Researcher: How does a small protein hold on to a site that combines a strand's polar backbone, greasy side chains and positively charged lysines? The target is a RelE/StbE family mRNA interferase toxin from a bacterial type II toxin-antitoxin system, and the binder is a 92-residue minibinder.

The target sequence is: MTIFYAKRFLKQYQKAPKYIHESFDERLKLFLENRSHPSLHYHPLHGPFEGKVSINVTGDWRTIFLEEKNGDLRFFAIGTHSELYK

The starting binder is: MPRLEVTVFEDDDSDDDDLRELLVRFNGIKDLEVAAELMSKLDDVIDEFGPQATLAATGTTMILPFTVDKDDFDEFKEEVKEVVEEFIEELR

Co-folded model of the target and the binder:
């Protein structure tokens, strides 16, 4: 399995506080173990993010990614709800 | 102290004879923060020479591939090496 991180995601991740980095690592692990876990709030997106999904990181932080058919993941953005949906 | 290994190397297998590929590989400790920080320091070089980069993470290895015009490759490679060398020094 390969995980891809877009430039936008990396810039947002670099600016995010350390507790977001730790939370993202935990959330990714949880998703890979149980993608249906209720605390993830996994849901499909529409409009400009059509075909992508969102999960919660912590608090109001979300991450937006795509699941490829081969099982690879592609992360596009991470940020607060307001930052991502301006 | 754990040693972060970051290497810069060339890949000859281009689909286009006019393009060359440079790889920045992170070995040992998988650390997304380190890759994100280096990407930030490479912004100006990337904006000048190459397309957008996408970090690929598999197992304990992360790779930033860059594809550039062959005429720019030597200059691009030297600028990337300079940034990477300075970055490694700052991590110590």

Modeller: All the structures and changes in binding here are computed, with none measured. The binder's first helix lies against the target's helical surface around Leu10 and Tyr13. In its second strand, Leu55 and Ala57 form backbone hydrogen bonds with target Tyr5 and Ile3.

Researcher: Binder Glu33, in the first helix, rests against target Tyr13 and His21 and hydrogen bonds to the histidine. Binder Thr58, in the second strand, hydrogen bonds to target Thr2. Does E33I+T58R favour or disfavour binding?

Modeller: It is predicted to favour binding, and this mutant becomes the working design. Ile33 contacts target Tyr13, Gln14 and His21, while Arg58 only grazes target Met1 and Thr2. Nonpolar packing may outweigh the lost hydrogen bonds, but neither edit can be credited alone.

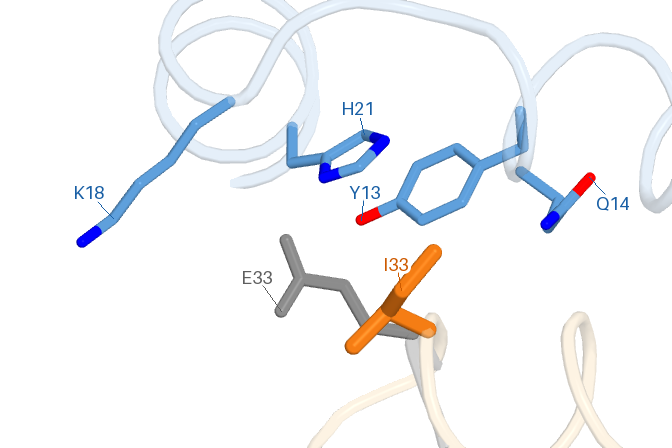
E33I beside target Tyr13, Gln14, Lys18 and His21, with the old side chain gray, the new one orange and target residues blue. Throughout, dashed lines are the polar contacts of just the one model drawn; only those that persist from model to model count as bonds in the text.

Researcher: Ala53, in a binder loop, brushes target Ala6 and Lys7. What is the expected effect of A53L?

Modeller: It is expected to diminish binding, so alanine stays. Leu53 does settle against target Lys7, so contacts alone do not explain the loss. Perhaps the loop accommodates bulk poorly.

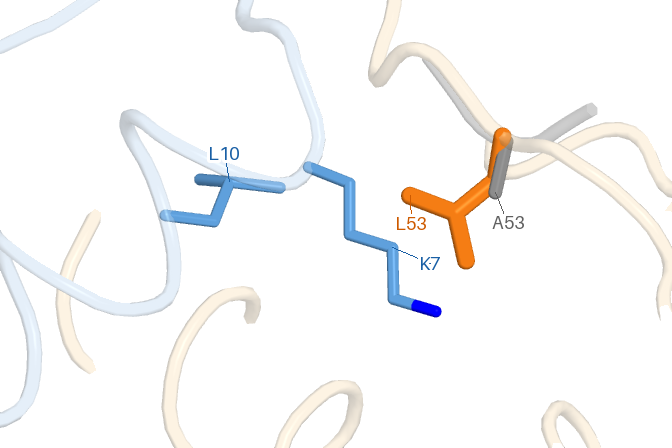
A53L beside target Lys7 and Leu10.

Researcher: Asp47, in the binder's first helix, forms a salt bridge with target Lys7. Would D47F hold the target more firmly?

Modeller: No, less firmly in the prediction, and the edit is dropped. Phe47 finds no lasting target contact, so the likely cost is a charge pair removed with nothing in return.

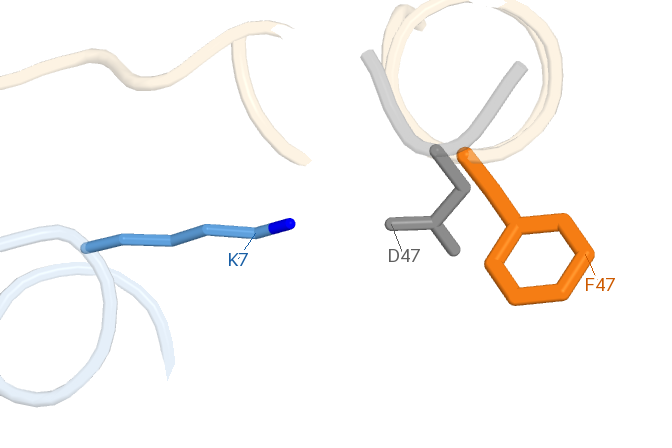
D47F beside target Lys7.

Researcher: Leu32, in the binder's first helix, touches target Tyr5, Leu10 and Tyr13, and binder Ala57 pairs with the backbone of target Ile3. Does L32M+A57I retain less affinity than the working design?

Modeller: No, predicted affinity is about the same, and neither edit is kept. Met32 keeps those neighbours and adds target Phe9. Ile57 preserves the backbone bond and reaches target Tyr5, while binder Arg58 now rests on target Thr2. The extra contacts bring no evident benefit.

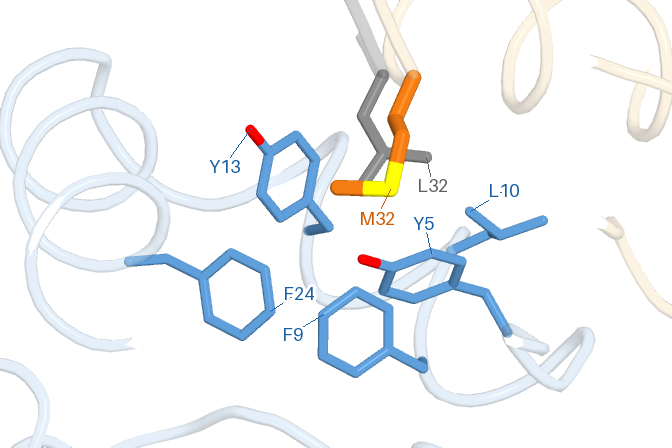
L32M among target Tyr5, Phe9, Leu10, Tyr13 and Phe24.

Researcher: Does A57I alone, at that strand position bonded to target Ile3, weaken the interaction?

Modeller: No, the modelled interaction is essentially unaffected, and Ala57 stays. The backbone bond persists and the added contacts with target Tyr5 and Thr2 recur, but binder Ala36 loses target Gln14. This position probably contributes mainly through its backbone.

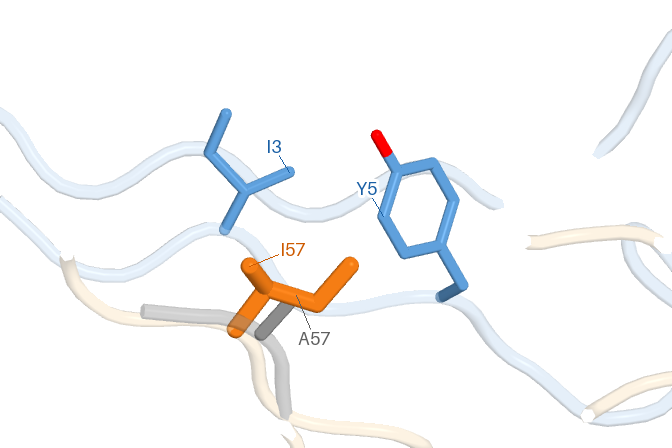
A57I beside target Ile3 and Tyr5.

Researcher: Return to binder Ala53 and its faint contact with target Ala6 and Lys7. Would A53G make binding worse or better?

Modeller: Worse, by prediction, so it is set aside. Gly53 has no persistent target contact, although binder Thr54 gains one with target Tyr5. Glycine may loosen the loop. Since leucine also loses ground, alanine seems to balance small size with backbone restraint.

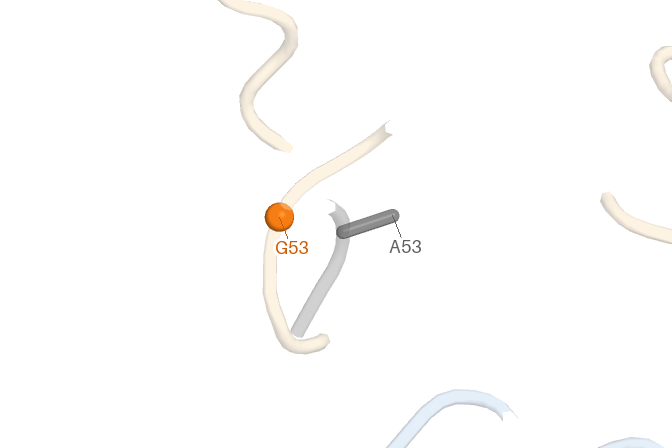
A53G, with no target residue near enough to be drawn.

Researcher: Binder Leu55 bonds to the backbone of target Tyr5 and nestles against both Tyr5 and Leu10. Does L55F favour or disfavour binding?

Modeller: It strongly disfavours predicted binding, so leucine remains. Phe55 keeps the backbone bond and touches target Leu10, but loses the packing against Tyr5. A broad, flat ring probably fits this space poorly, despite being hydrophobic.

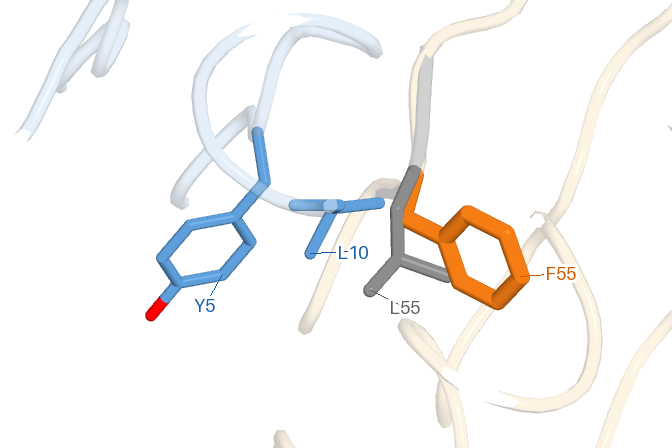
L55F beside target Tyr5 and Leu10.

Researcher: Met39, in the binder's first helix, leans on target Leu10, and binder Ala57 pairs with target Ile3. What should I expect from M39V+A57I?

Modeller: Binding is expected to diminish, and the working design stands. Val39 still touches target Leu10 and Ile57 adds target Tyr5, but binder Leu32 and Ala36 lose target Leu10 and Gln14, respectively. Because A57I alone is neutral, suspicion falls on valine, which is short and, being branched near the backbone, less suited to helices.

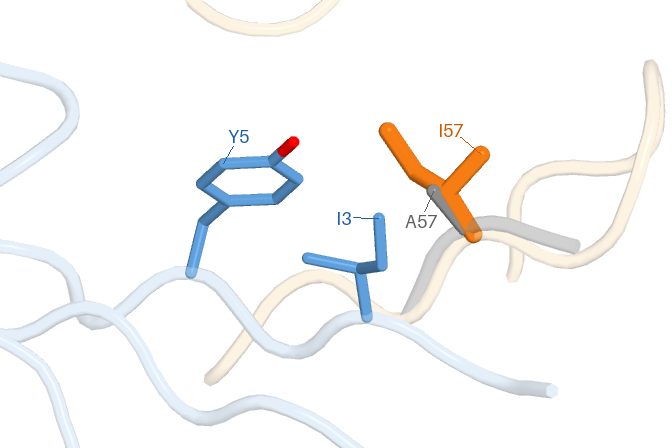
A57I, one of this mutant's edits, beside target Ile3 and Tyr5.

Researcher: Ile46, in the binder's first helix, skims target Lys7, while binder Leu55 sits against target Tyr5 and Leu10. With I46A+L55R, would the binder hold on more firmly?

Modeller: No, far less firmly as predicted, and both edits are discarded. No reliable bound arrangement emerges, so there are no new contacts to interpret. Arginine may put charge into a greasy spot, and alanine may weaken the binder's own packing, but their effects cannot be separated.

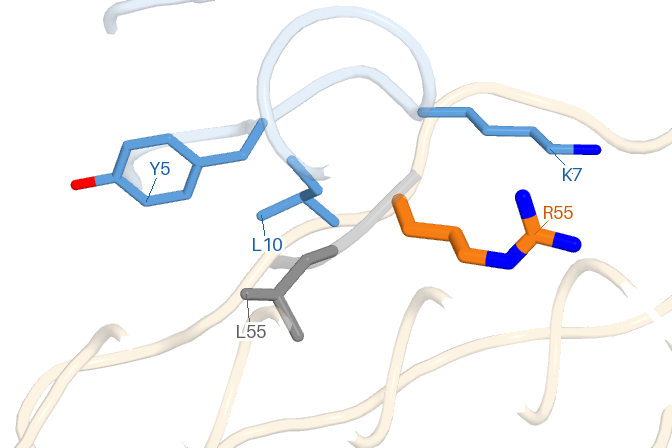
L55R laid onto the earlier design's pose, beside target Tyr5, Lys7 and Leu10.

Researcher: Asp43, in the binder's first helix, forms salt bridges with target Lys7 and Lys11 in the starting design but only brushes them in the working design. Does the D43W mutant retain less affinity?

Modeller: Yes, its computed affinity is lower, so aspartate stays. Trp43 lies against both lysines, but binder Leu32 and Ala36 lose target Leu10, and binder Asp31 comes near the likewise negative target Asp25. The large ring may shift the helix while removing a useful charge.

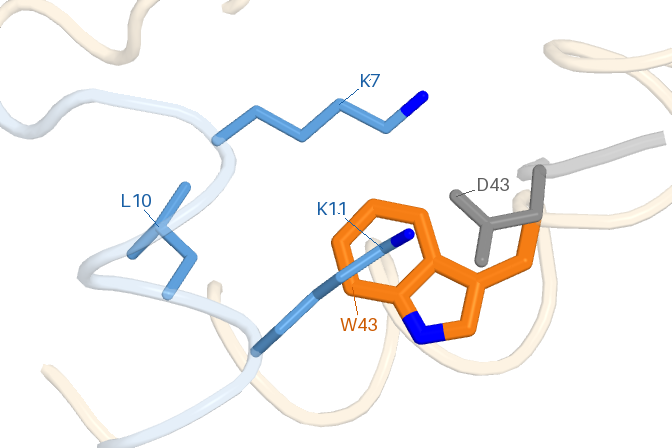
D43W beside target Lys7, Leu10 and Lys11.

Researcher: Binder Leu55 contacts target Tyr5 and Leu10, and binder Ala57 bonds to target Ile3. Does L55M+A57G weaken the interaction?

Modeller: Yes, it greatly weakens the modelled interaction, and neither edit is carried forward. Both positions keep their contacts, and only binder Ala36 loses target Gln14, which hardly explains so large a drop. Flexible methionine, glycine's poor fit for strands, or both could be responsible.

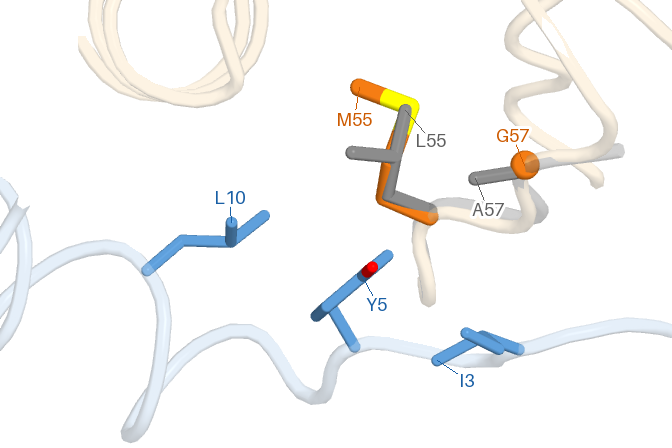
L55M+A57G beside target Ile3, Tyr5 and Leu10.

Researcher: Binder Met39 rests on target Leu10. Hypothetically, would M39L make binding worse or better?

Modeller: Better, according to the prediction, and M39L joins the working design. Leu39 touches target Lys7 as well as Leu10, although binder Leu32 loses target Leu10 and binder Ala36 loses target Gln14. Leucine suits helices, reaches farther than valine and is less flexible than methionine, which may explain its advantage.

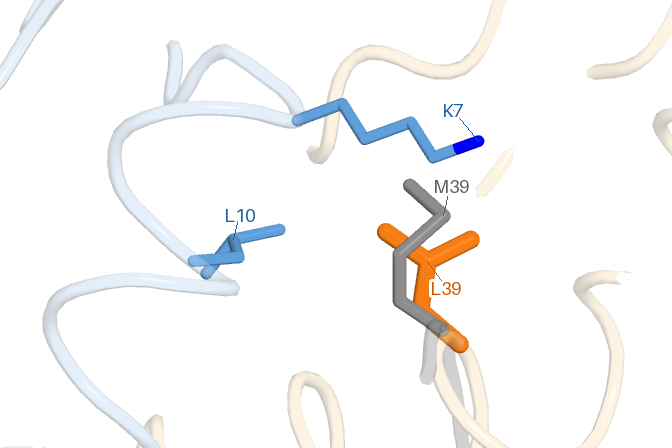
M39L beside target Lys7 and Leu10.

Researcher: Thr54, in the binder's second strand, lies against target Phe4. Does T54V favour or disfavour binding?

Modeller: It is predicted to do neither, so threonine stays. The similarly shaped valine also contacts target Phe4, suggesting that the hydroxyl matters little here.

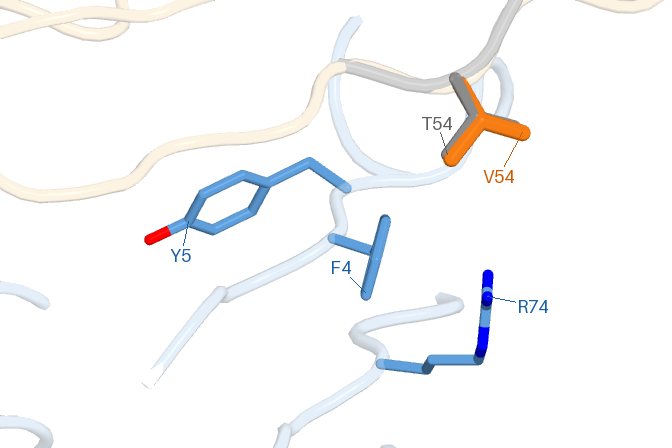
T54V beside target Phe4, Tyr5 and Arg74.

Researcher: Phe73, in the binder's second helix, has no regular contact with the target. What is the expected effect of F73I?

Modeller: It is expected to diminish binding sharply, and it is not kept. The mutant cannot be placed on the target with confidence. Interface contacts offer no explanation, but the ring may support the fold that positions the binding helix and strand.

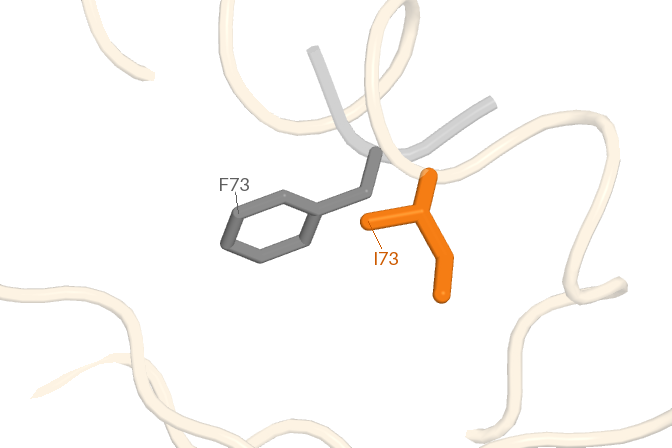
F73I, with no target residue close enough to appear.

Researcher: Ser40, in the binder's first helix, just reaches target Gln14, and Lys77, in its second, has no stable target contact. Would S40A+K77R give a firmer hold?

Modeller: No, the predicted hold is about as firm as before, so the working design is unchanged. Ala40 settles against target Gln14 and Arg77 remains unengaged. Binder Leu32 and Ala36 regain target Leu10 and Gln14, which suggests those contacts are not decisive.

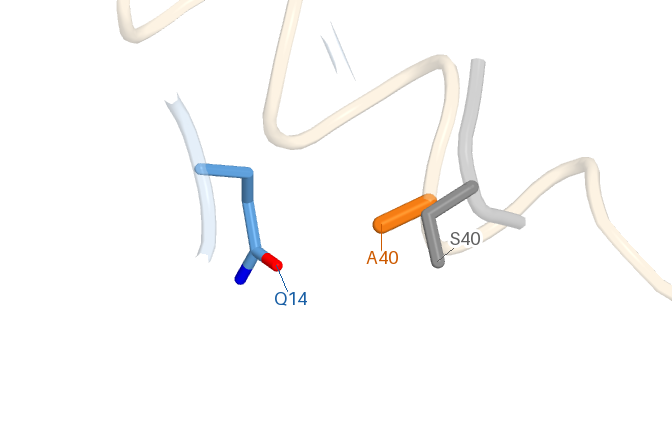
S40A beside target Gln14.

Researcher: Binder Leu32 now sits among target Tyr5, Tyr13 and Phe24. Does L32Q retain less affinity than the working design?

Modeller: Yes, it is predicted to retain far less, so leucine stays. Gln32 touches both tyrosines and hydrogen bonds to Tyr13, but loses Phe24. One hydrogen bond probably cannot repay burying a polar amide among aromatic rings, where nonpolar methionine appears tolerated.

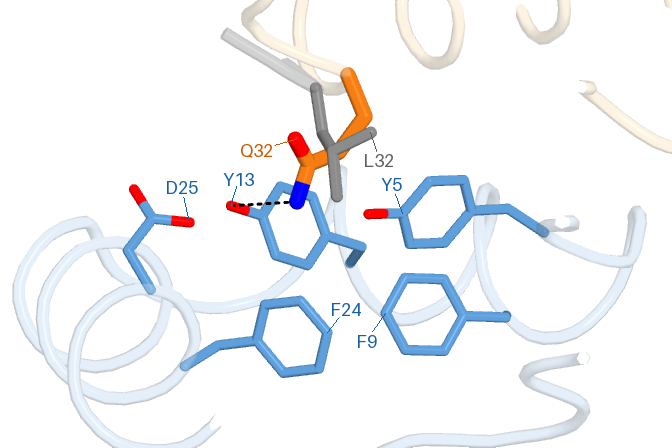
L32Q among target Tyr5, Phe9, Tyr13, Phe24 and Asp25.

Researcher: Which design is best overall?

Modeller: The one carrying E33I+M39L+T58R. Its predicted binding is far better than the starting design's, and its interface is modelled with confidence.

Its sequence is: MPRLEVTVFEDDDSDDDDLRELLVRFNGIKDLIVAAELLSKLDDVIDEFGPQATLAARGTTMILPFTVDKDDFDEFKEEVKEVVEEFIEELR

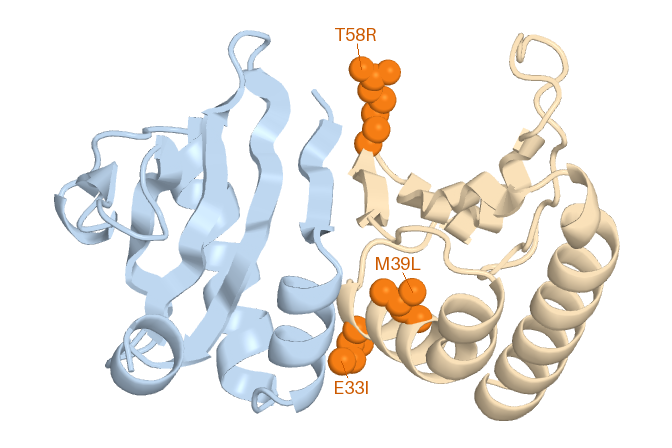
The whole final complex, with the target pale blue, the binder pale orange and side chains that differ from the start as orange spheres.

Researcher: What does this target want from a binder?

Modeller: The predictions favour a nonpolar helix face beside a paired strand. On the binder's helix, that means Leu32 against target Tyr5, Tyr13 and Phe24, with Ala36 and Leu39 against target Leu10. Binder Ile33 covers target Tyr13, Gln14 and His21, though its benefit is seen only together with Arg58. Acidic side chains are favoured at binder positions 43 and 47, near target Lys7.

On the binder's strand, the predictions favour backbone bonds from positions 55 and 57 to target Tyr5 and Ile3, with leucine at 55. There is more freedom at 54, where threonine or valine serves, and at 57, where alanine or isoleucine does. They also favour keeping binder Ala53 and Phe73, despite little or no target contact. They argue against a polar residue at binder position 32, aromatic rings at 43, 47 or 55, and probably valine at 39.